Antibody variants against the ribonuclease VapC

The target is the ribonuclease VapC from Bifidobacterium: MNGGADARRYLLDTNVLSEAMKRDCDPHVLDFLQSLDLPQAFISTISVTELLHGIERLPDGKRRRQLEQALEHLLATFGSRILPFDLPASLNCAAMLAMRERNGRPTAFADAQIAATAKANACVVATRNIKDFEGAGVQLVDPWDF

The starting antibody Fv, numbered sequentially along each chain, is: VH: QVQLQHSGGGLEQPGGSLRISCAASGFLHGFLDSSWVRQAPGKGLQWVSTIDADDGETHYADSVRGRFTVSRDTSKNMVYLQMNSLRVEDTALYYCVKSKGESFFWGQGTLVTVSS VL: DIQMTQSPATLSVSPGETVTLSCRASQSVGSNVAWYRHKAGQAPMILVSGPRSRMSGAPARFSGSGYGTEFTLTITSLQSEDFAVYYCLQYNSYPYTFGQGTKVEVK

This is the structural model for those sequences.
Amino acid sequence: MNGGADARRYLLDTNVLSEAMKRDCDPHVLDFLQSLDLPQAFISTISVTELLHGIERLPDGKRRRQLEQALEHLLATFGSRILPFDLPASLNCAAMLAMRERNGRPTAFADAQIAATAKANACVVATRNIKDFEGAGVQLVDPWDF
Amino acid sequence: QVQLQHSGGGLEQPGGSLRISCAASGFLHGFLDSSWVRQAPGKGLQWVSTIDADDGETHYADSVRGRFTVSRDTSKNMVYLQMNSLRVEDTALYYCVKSKGESFFWGQGTLVTVSS
Amino acid sequence: DIQMTQSPATLSVSPGETVTLSCRASQSVGSNVAWYRHKAGQAPMILVSGPRSRMSGAPARFSGSGYGTEFTLTITSLQSEDFAVYYCLQYNSYPYTFGQGTKVEVK
């Protein structure tokens, strides 16, 4: 028993993924993520880059190895639902950057890439940083307010 | 929504072995601690075993240590409890429980009966 | 292992009453206590954890409090579905341990 609203696609921003990897993950974020069917959930290769970059900056040790393992599990979980920053996303990204600059609200390049990837794939962006995405032409949800 | 589907319960003799399993839906399976909780007839709840999601270490109640092994297969979203050297006292309804921080998600349970 | 001791063992009450259930830990568990309602034939339902955070789906009539070794669950205006067994759980140290349960039954 599912309506049309259950077909909604979500691109999970880096901060949502980082929260899911924490021992003390916010319960609202957990509830949001548990409300999704697996086929509804997507991530960007930009977020994979950001997560791996954060891990690569850590000294060798148990914590780094734990995070590497968590990222490996995340990649295996999402598989083909890891969306590339491809040509359609690039075209959206350029338009978003220019529009935000004209409006005096410049957007960080990584955020624009994520939003543009979401737009190219008809995804709602799930993020803590609603302000960074406002007016970028994508629908937004804040899992911390779930 | 997380749903935890149980399988593998049934009847076994003392000294026998049985494996029960739990299939998890949803993408968070690998990020959640995986536990088994049981309730023997007429008794309260007992936490049996856990795999910690962060370090992969396993933990057991004293009554099952050395006899039971908890494991998981993240690629299949499965959690298993291998129960060896079964005793009559292991008769219980066994629940699969997923957890992180303050949050806990429970399956409906599967019955394991150990009798001669 | 940390022993969790619940009181009272049984409570006979009428619908609409307000009740308070108690749980004592044998050593400090900080704030790492959860309360469950367990109705026969169903999986246990988590109500509150930490212990003040109300879990998703838990009715507003449930509230938890405590720290260290002493914890309480308060149920205001008892409903028909609240006649069940209640368990406290400590999740501070492995192995996690439940209290022995408090049965809330209709008078």

All structures here are computed, and every statement about binding rests on a prediction rather than a measurement.

Heavy Asp54Gln leaves predicted affinity about where it was. In CDR-H2, the aspartate forms a salt bridge with target Arg23, whereas glutamine hydrogen-bonds to that arginine and to the backbone of target Met21. These bonds may make up for the lost charge. The starting design remains the running best.

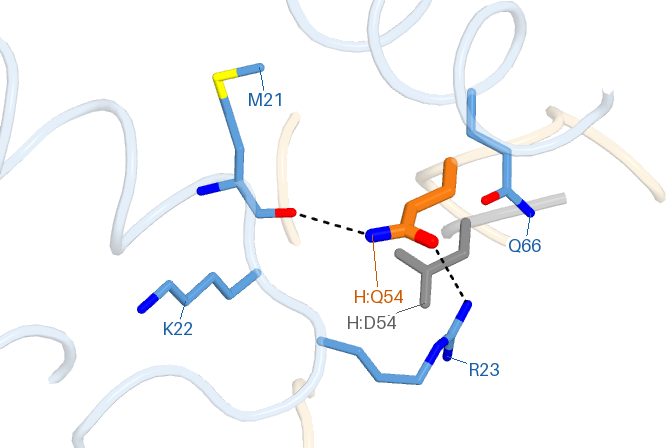
Heavy Asp54Gln near target Met21, Arg23 and Gln66, with the old side chain gray, the new one orange and target residues blue. Only one of the repeated predictions is pictured each time, with dashes for its possible hydrogen bonds; only those that persist from model to model count as bonds in the text.

With heavy Leu32Phe and light Met55Ala together, computed binding holds level. The CDR-H1 leucine only grazes target Leu30 and Gln34, and phenylalanine rests against both, but other contacts fade, including a backbone hydrogen bond from heavy Val2 to target Gln34. Light 55, in CDR-L2, makes no lasting contact either way. Neither change is kept.

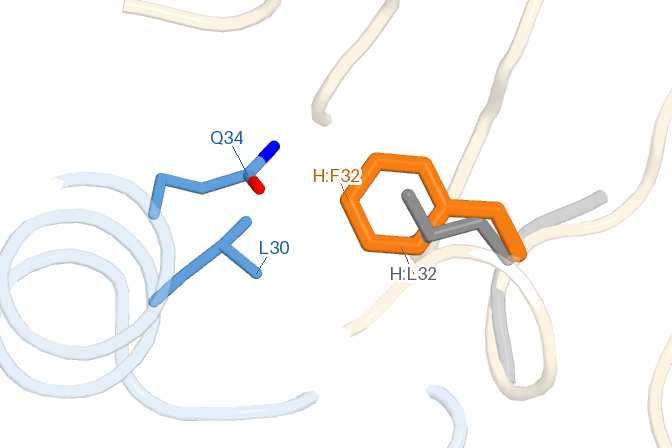
Heavy Leu32Phe beside target Leu30 and Gln34.

Heavy Leu28Ile with heavy Leu32Met is predicted to boost binding. In CDR-H1, isoleucine keeps the leucine's hold on target Leu30 and Leu33 and trades Gln34 for Ala20, which heavy Phe27 now reaches too. Methionine stays as peripheral as its predecessor. The branched isoleucine may suit this hydrophobic, helical surface better, though the two effects cannot be separated. Both changes enter the running best.

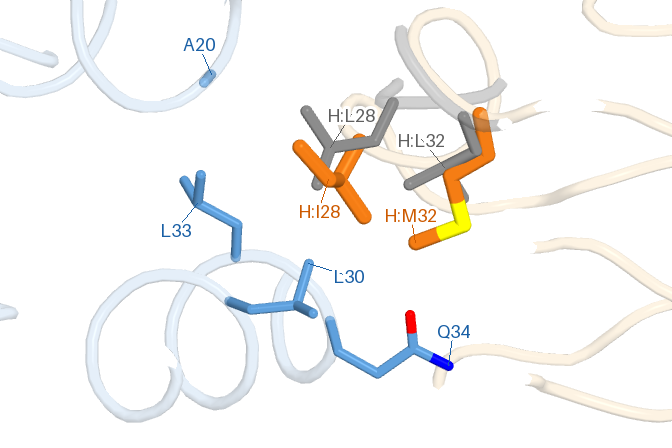
Heavy Leu28Ile and Leu32Met with target Ala20, Leu30, Leu33 and Gln34.

The variant carrying heavy Phe31Leu and Asp33Trp, both in CDR-H1, is expected to be a weaker binder and is set aside. Leucine still meets target Ala70, His73 and Leu74, but touches Ala20 in place of Met21. Tryptophan lies against target Arg23 where aspartate made a salt bridge, and heavy Asp52 loses its bridge to that arginine too. Either the smaller hydrophobe or the lost charge pairing could be responsible.

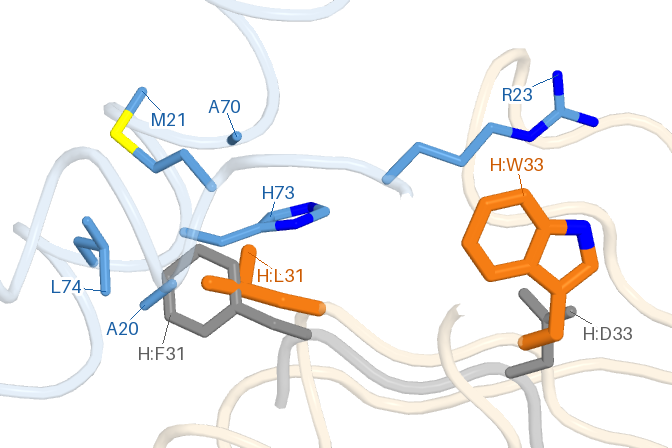
Heavy Phe31Leu and Asp33Trp with target Met21, Arg23, Ala70, His73 and Leu74.

When heavy Phe31Gln is combined with heavy Asp54Glu, predicted affinity decreases sharply, and the pair is dropped. The antibody can no longer be placed reliably. Glutamate preserves the charge at a position that already tolerated glutamine, so suspicion falls on swapping the ring at 31 for a polar amide next to target Met21 and Leu74.

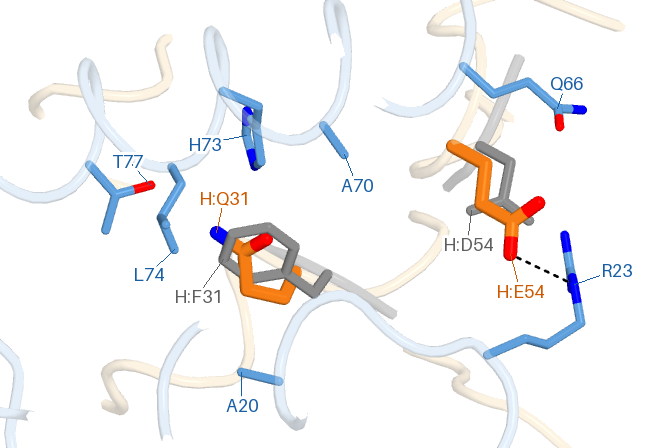
Heavy Phe31Gln and Asp54Glu among target Ala20, Arg23, Gln66, Ala70, His73 and Leu74.

Heavy Ile28Arg plus heavy Ser103Gly is expected to hurt a great deal, and neither is retained. There is no trustworthy pose to inspect. The CDR-H3 serine only brushed target Leu30, while the isoleucine sat against Ala20, Leu30 and Leu33. A charge on that greasy patch is the likelier problem, although glycine could also loosen its loop.

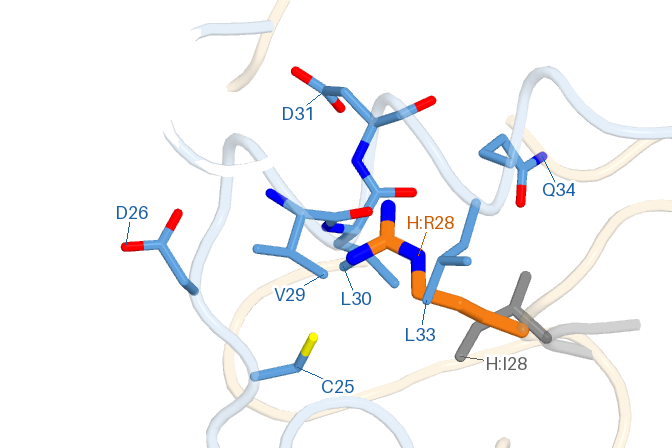
Heavy Ile28Arg, laid onto the earlier design's pose, near target Leu30, Asp31, Leu33 and Gln34.

Computed binding goes down for heavy Phe27Trp with Ile28Val, so the running best stands. At 27, in CDR-H1, tryptophan retains target Leu12, Leu33 and Phe78 and adds Leu38 and Thr77, but leaves Ala20. The shorter valine meets target Leu33 and Gln34 while losing Ala20 and Leu30. Staying hydrophobic is apparently not enough, and shape probably matters as well.

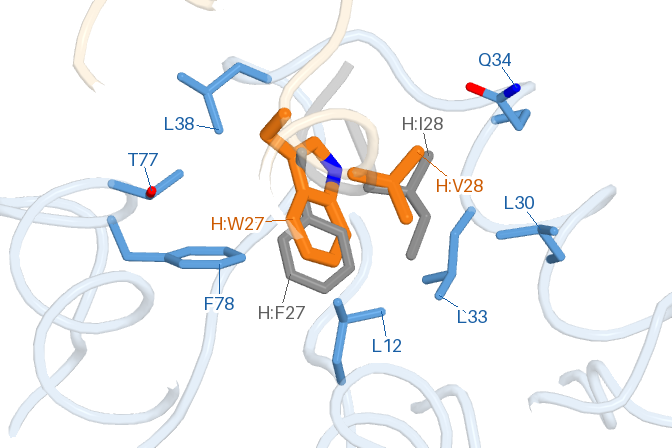
Heavy Phe27Trp and Ile28Val with target Leu12, Leu30, Leu33, Leu38 and Phe78.

Pairing heavy Gly26Asp with Phe31Val is predicted to diminish binding, and the variant is discarded. CDR-H1 position 26 merely skims the target around Leu36 and Leu38 with either residue. Valine hardly reaches target Ala20 and His73, where phenylalanine covered Met21, Ala70, His73 and Leu74. That lost packing is a plausible cause, though replacing a glycine may also strain the loop.

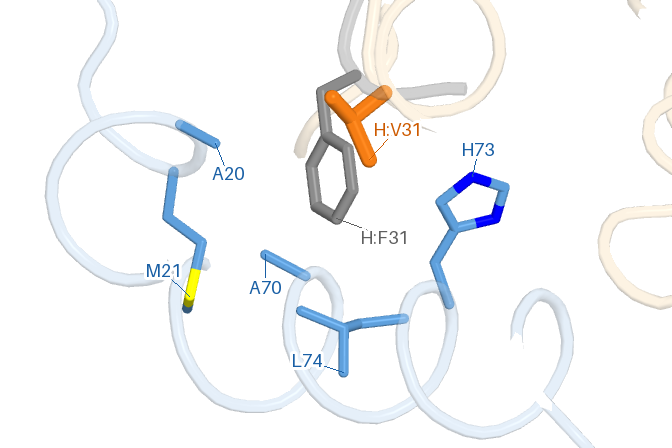
Heavy Phe31Val facing target Ala20, Met21, Ala70, His73 and Leu74.

Heavy Asp33Phe, on its own, is expected to be a far weaker binder. It removes the salt bridge to target Arg23 and yields no dependable pose, so aspartate stays. Together with the earlier tryptophan variant, this suggests that a small acid suits the position better than a ring, though it does not explain why that variant suffered less.

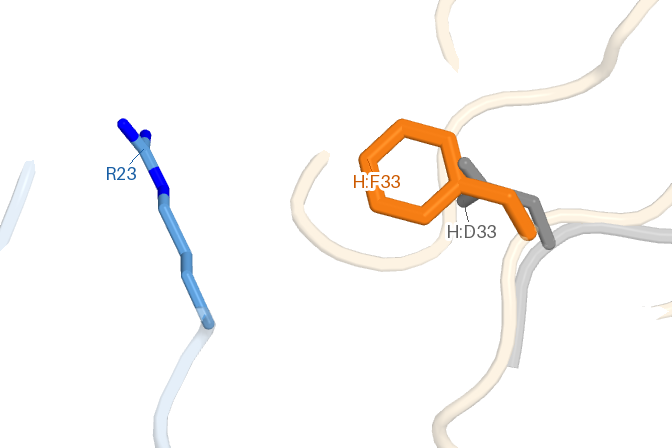
Heavy Asp33Phe next to target Arg23.

For heavy Phe27Asn with Phe31Trp, predicted affinity decreases and both phenylalanines stay. Asparagine gives up target Leu12, Ala20 and Leu33, lying instead by Leu38, Ala41 and Phe78 and hydrogen-bonding to Arg81. Tryptophan keeps much of the old packing at 31 and bonds to the backbone of target Ala70. The new polar contacts seem not to repay the hydrophobic ones lost.

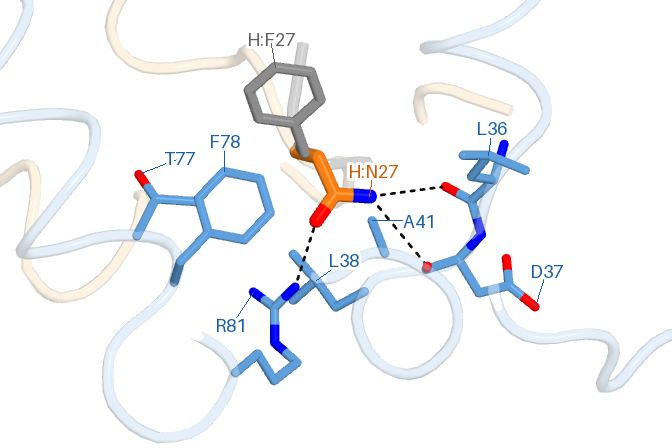
Heavy Phe27Asn near target Leu38, Ala41, Phe78 and Arg81.

Heavy Ser103Lys makes little difference to computed binding and is not adopted. Lysine runs along target Leu30, which serine hardly touched, and forms a salt bridge with Asp31. Meanwhile heavy Phe27 and Ile28 lose target Ala20, and heavy Phe105 loses Leu30, which may cancel the gain.

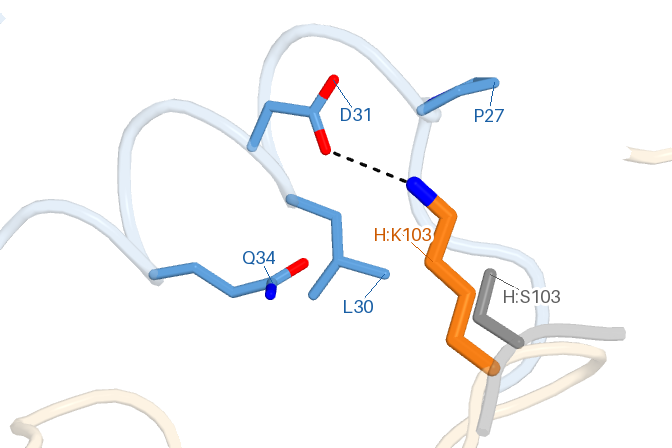
Heavy Ser103Lys beside target Pro27, Leu30, Asp31 and Gln34.

Heavy Gly30Tyr is expected to help. This CDR-H1 glycine offered only a backbone hydrogen bond to target His73, whereas tyrosine lays its ring against Ala70 and His73. Covering more of that helix probably explains the gain, even though heavy Phe27 loses target Ala20. The tyrosine joins the running best.

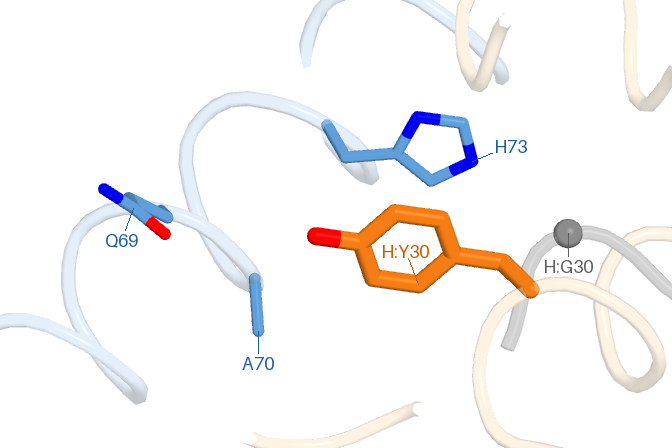
Heavy Gly30Tyr against target Gln69, Ala70 and His73.

With heavy Lys100Ile, computed binding goes down, so lysine is retained. From CDR-H3, it hydrogen-bonds to the backbone of target Ala20 and Lys22 and leans on Cys25 and Leu30. Isoleucine keeps only Leu30, the pose shifts, and heavy Ile28 slips off target Ala20 and Leu30. The lysine's amino group likely anchors the antibody where the target helix gives way to a loop.

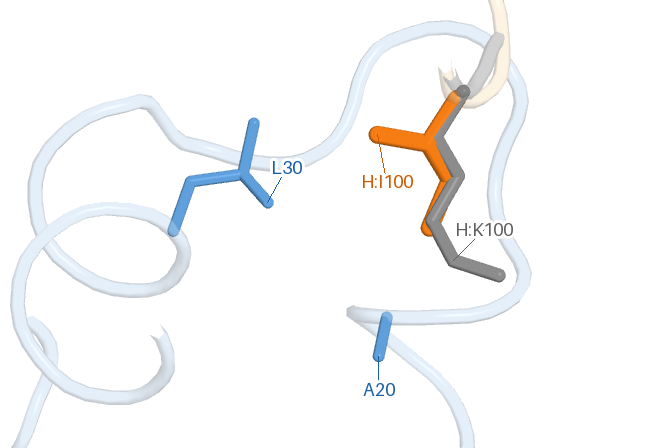
Heavy Lys100Ile near target Ala20 and Leu30, with the old binder laid onto the new pose.

Heavy Ala53Ser and light Ser56Gly together are predicted to boost binding, and both are carried forward. Heavy 53, in CDR-H2, has no persistent target contact before or after, and light 56, in CDR-L2, loses a faint touch on target Asp31. Heavy Gln1 gains a backbone hydrogen bond to target Asp37, but contacts at the changed positions do not explain the result.

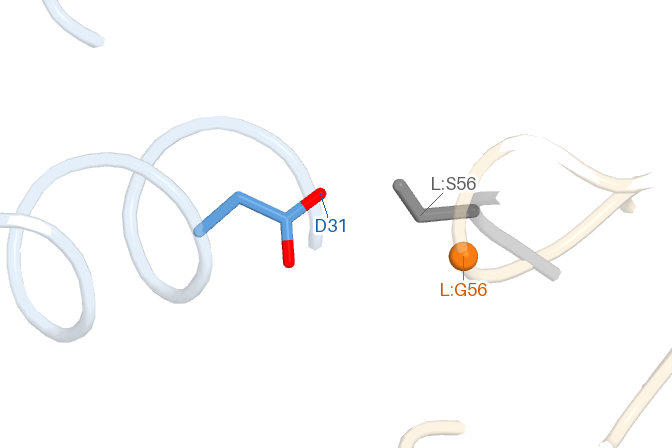
Light Ser56Gly near target Asp31.

After heavy Phe27Arg, predicted affinity decreases steeply and no convincing pose emerges. In the running best, which stands, the phenylalanine nestles among target Leu12, Leu17, Leu33, Leu74 and Phe78. Burying a charged group in such a hydrophobic pocket would presumably be very costly.

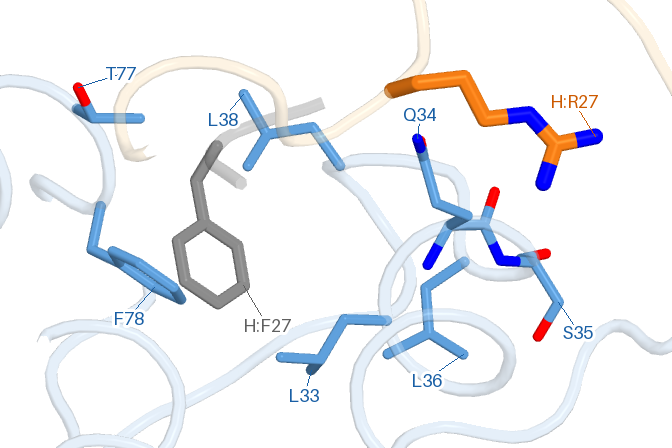
Heavy Phe27Arg, laid onto the earlier design's pose, near target Leu33, Leu36, Leu38 and Phe78.

Heavy Tyr30Gly with light Met55Ala is expected to hurt badly and is not kept. Glycine scarcely meets target His73 and loses Ala70, while heavy Phe27 lets go of target Leu74. Light 55 again has no stable contact. The loss agrees with the earlier gain from tyrosine alone, although the light change may contribute to its size.

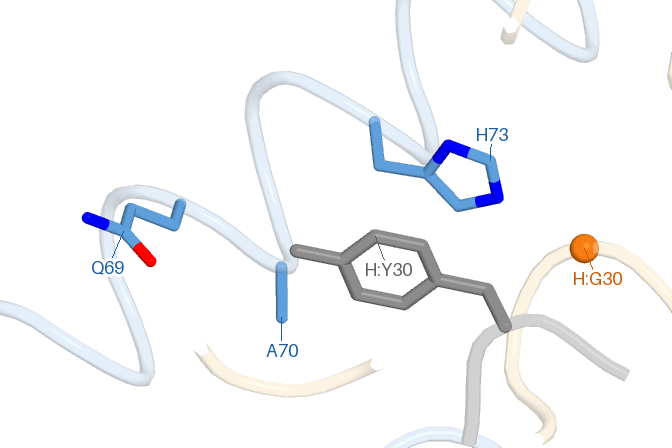
Heavy Tyr30Gly opposite target Gln69, Ala70 and His73.

The overall best carries heavy Leu28Ile, Gly30Tyr, Leu32Met and Ala53Ser, plus light Ser56Gly. It is expected to be a much stronger binder than the start, with moderate confidence in its modelled interface. Its sequence is: VH: QVQLQHSGGGLEQPGGSLRISCAASGFIHYFMDSSWVRQAPGKGLQWVSTIDSDDGETHYADSVRGRFTVSRDTSKNMVYLQMNSLRVEDTALYYCVKSKGESFFWGQGTLVTVSS VL: DIQMTQSPATLSVSPGETVTLSCRASQSVGSNVAWYRHKAGQAPMILVSGPRSRMGGAPARFSGSGYGTEFTLTITSLQSEDFAVYYCLQYNSYPYTFGQGTKVEVK

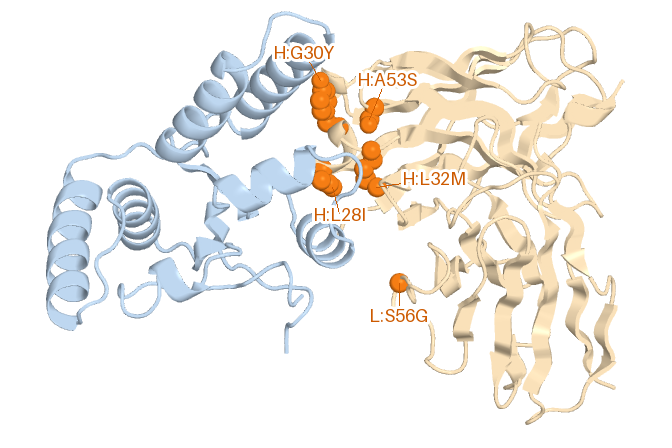
The whole final complex, with the target pale blue, the binder pale orange and side chains that differ from the start as orange spheres.

Against this target, the predictions favor a hydrophobic heavy CDR-H1 flanked by polar anchors. They prefer phenylalanine at heavy 27 in the pocket around target Leu12, Leu33 and Phe78, isoleucine at heavy 28 over target Ala20, Leu30 and Leu33, and tyrosine at heavy 30 against target Ala70 and His73. Heavy 31 fares best as phenylalanine by target Met21 and Leu74, though its replacements, like those at 28, always came with another change.

On the polar side, they favor lysine at heavy 100 for the backbone of target Ala20 and Lys22, and acids around target Arg23. Heavy Asp52 and Asp54 bridge to that arginine in the final model, with 54 also accepting glutamine. Heavy Asp33 is worth keeping even though its own bridge is not seen there. The predictions argue against charged or polar groups in the hydrophobic cluster, shrinking its side chains, a ring at heavy 33 and a purely hydrophobic residue at heavy 100. Extra contacts from heavy 32 or 103 bring no evident predicted gain.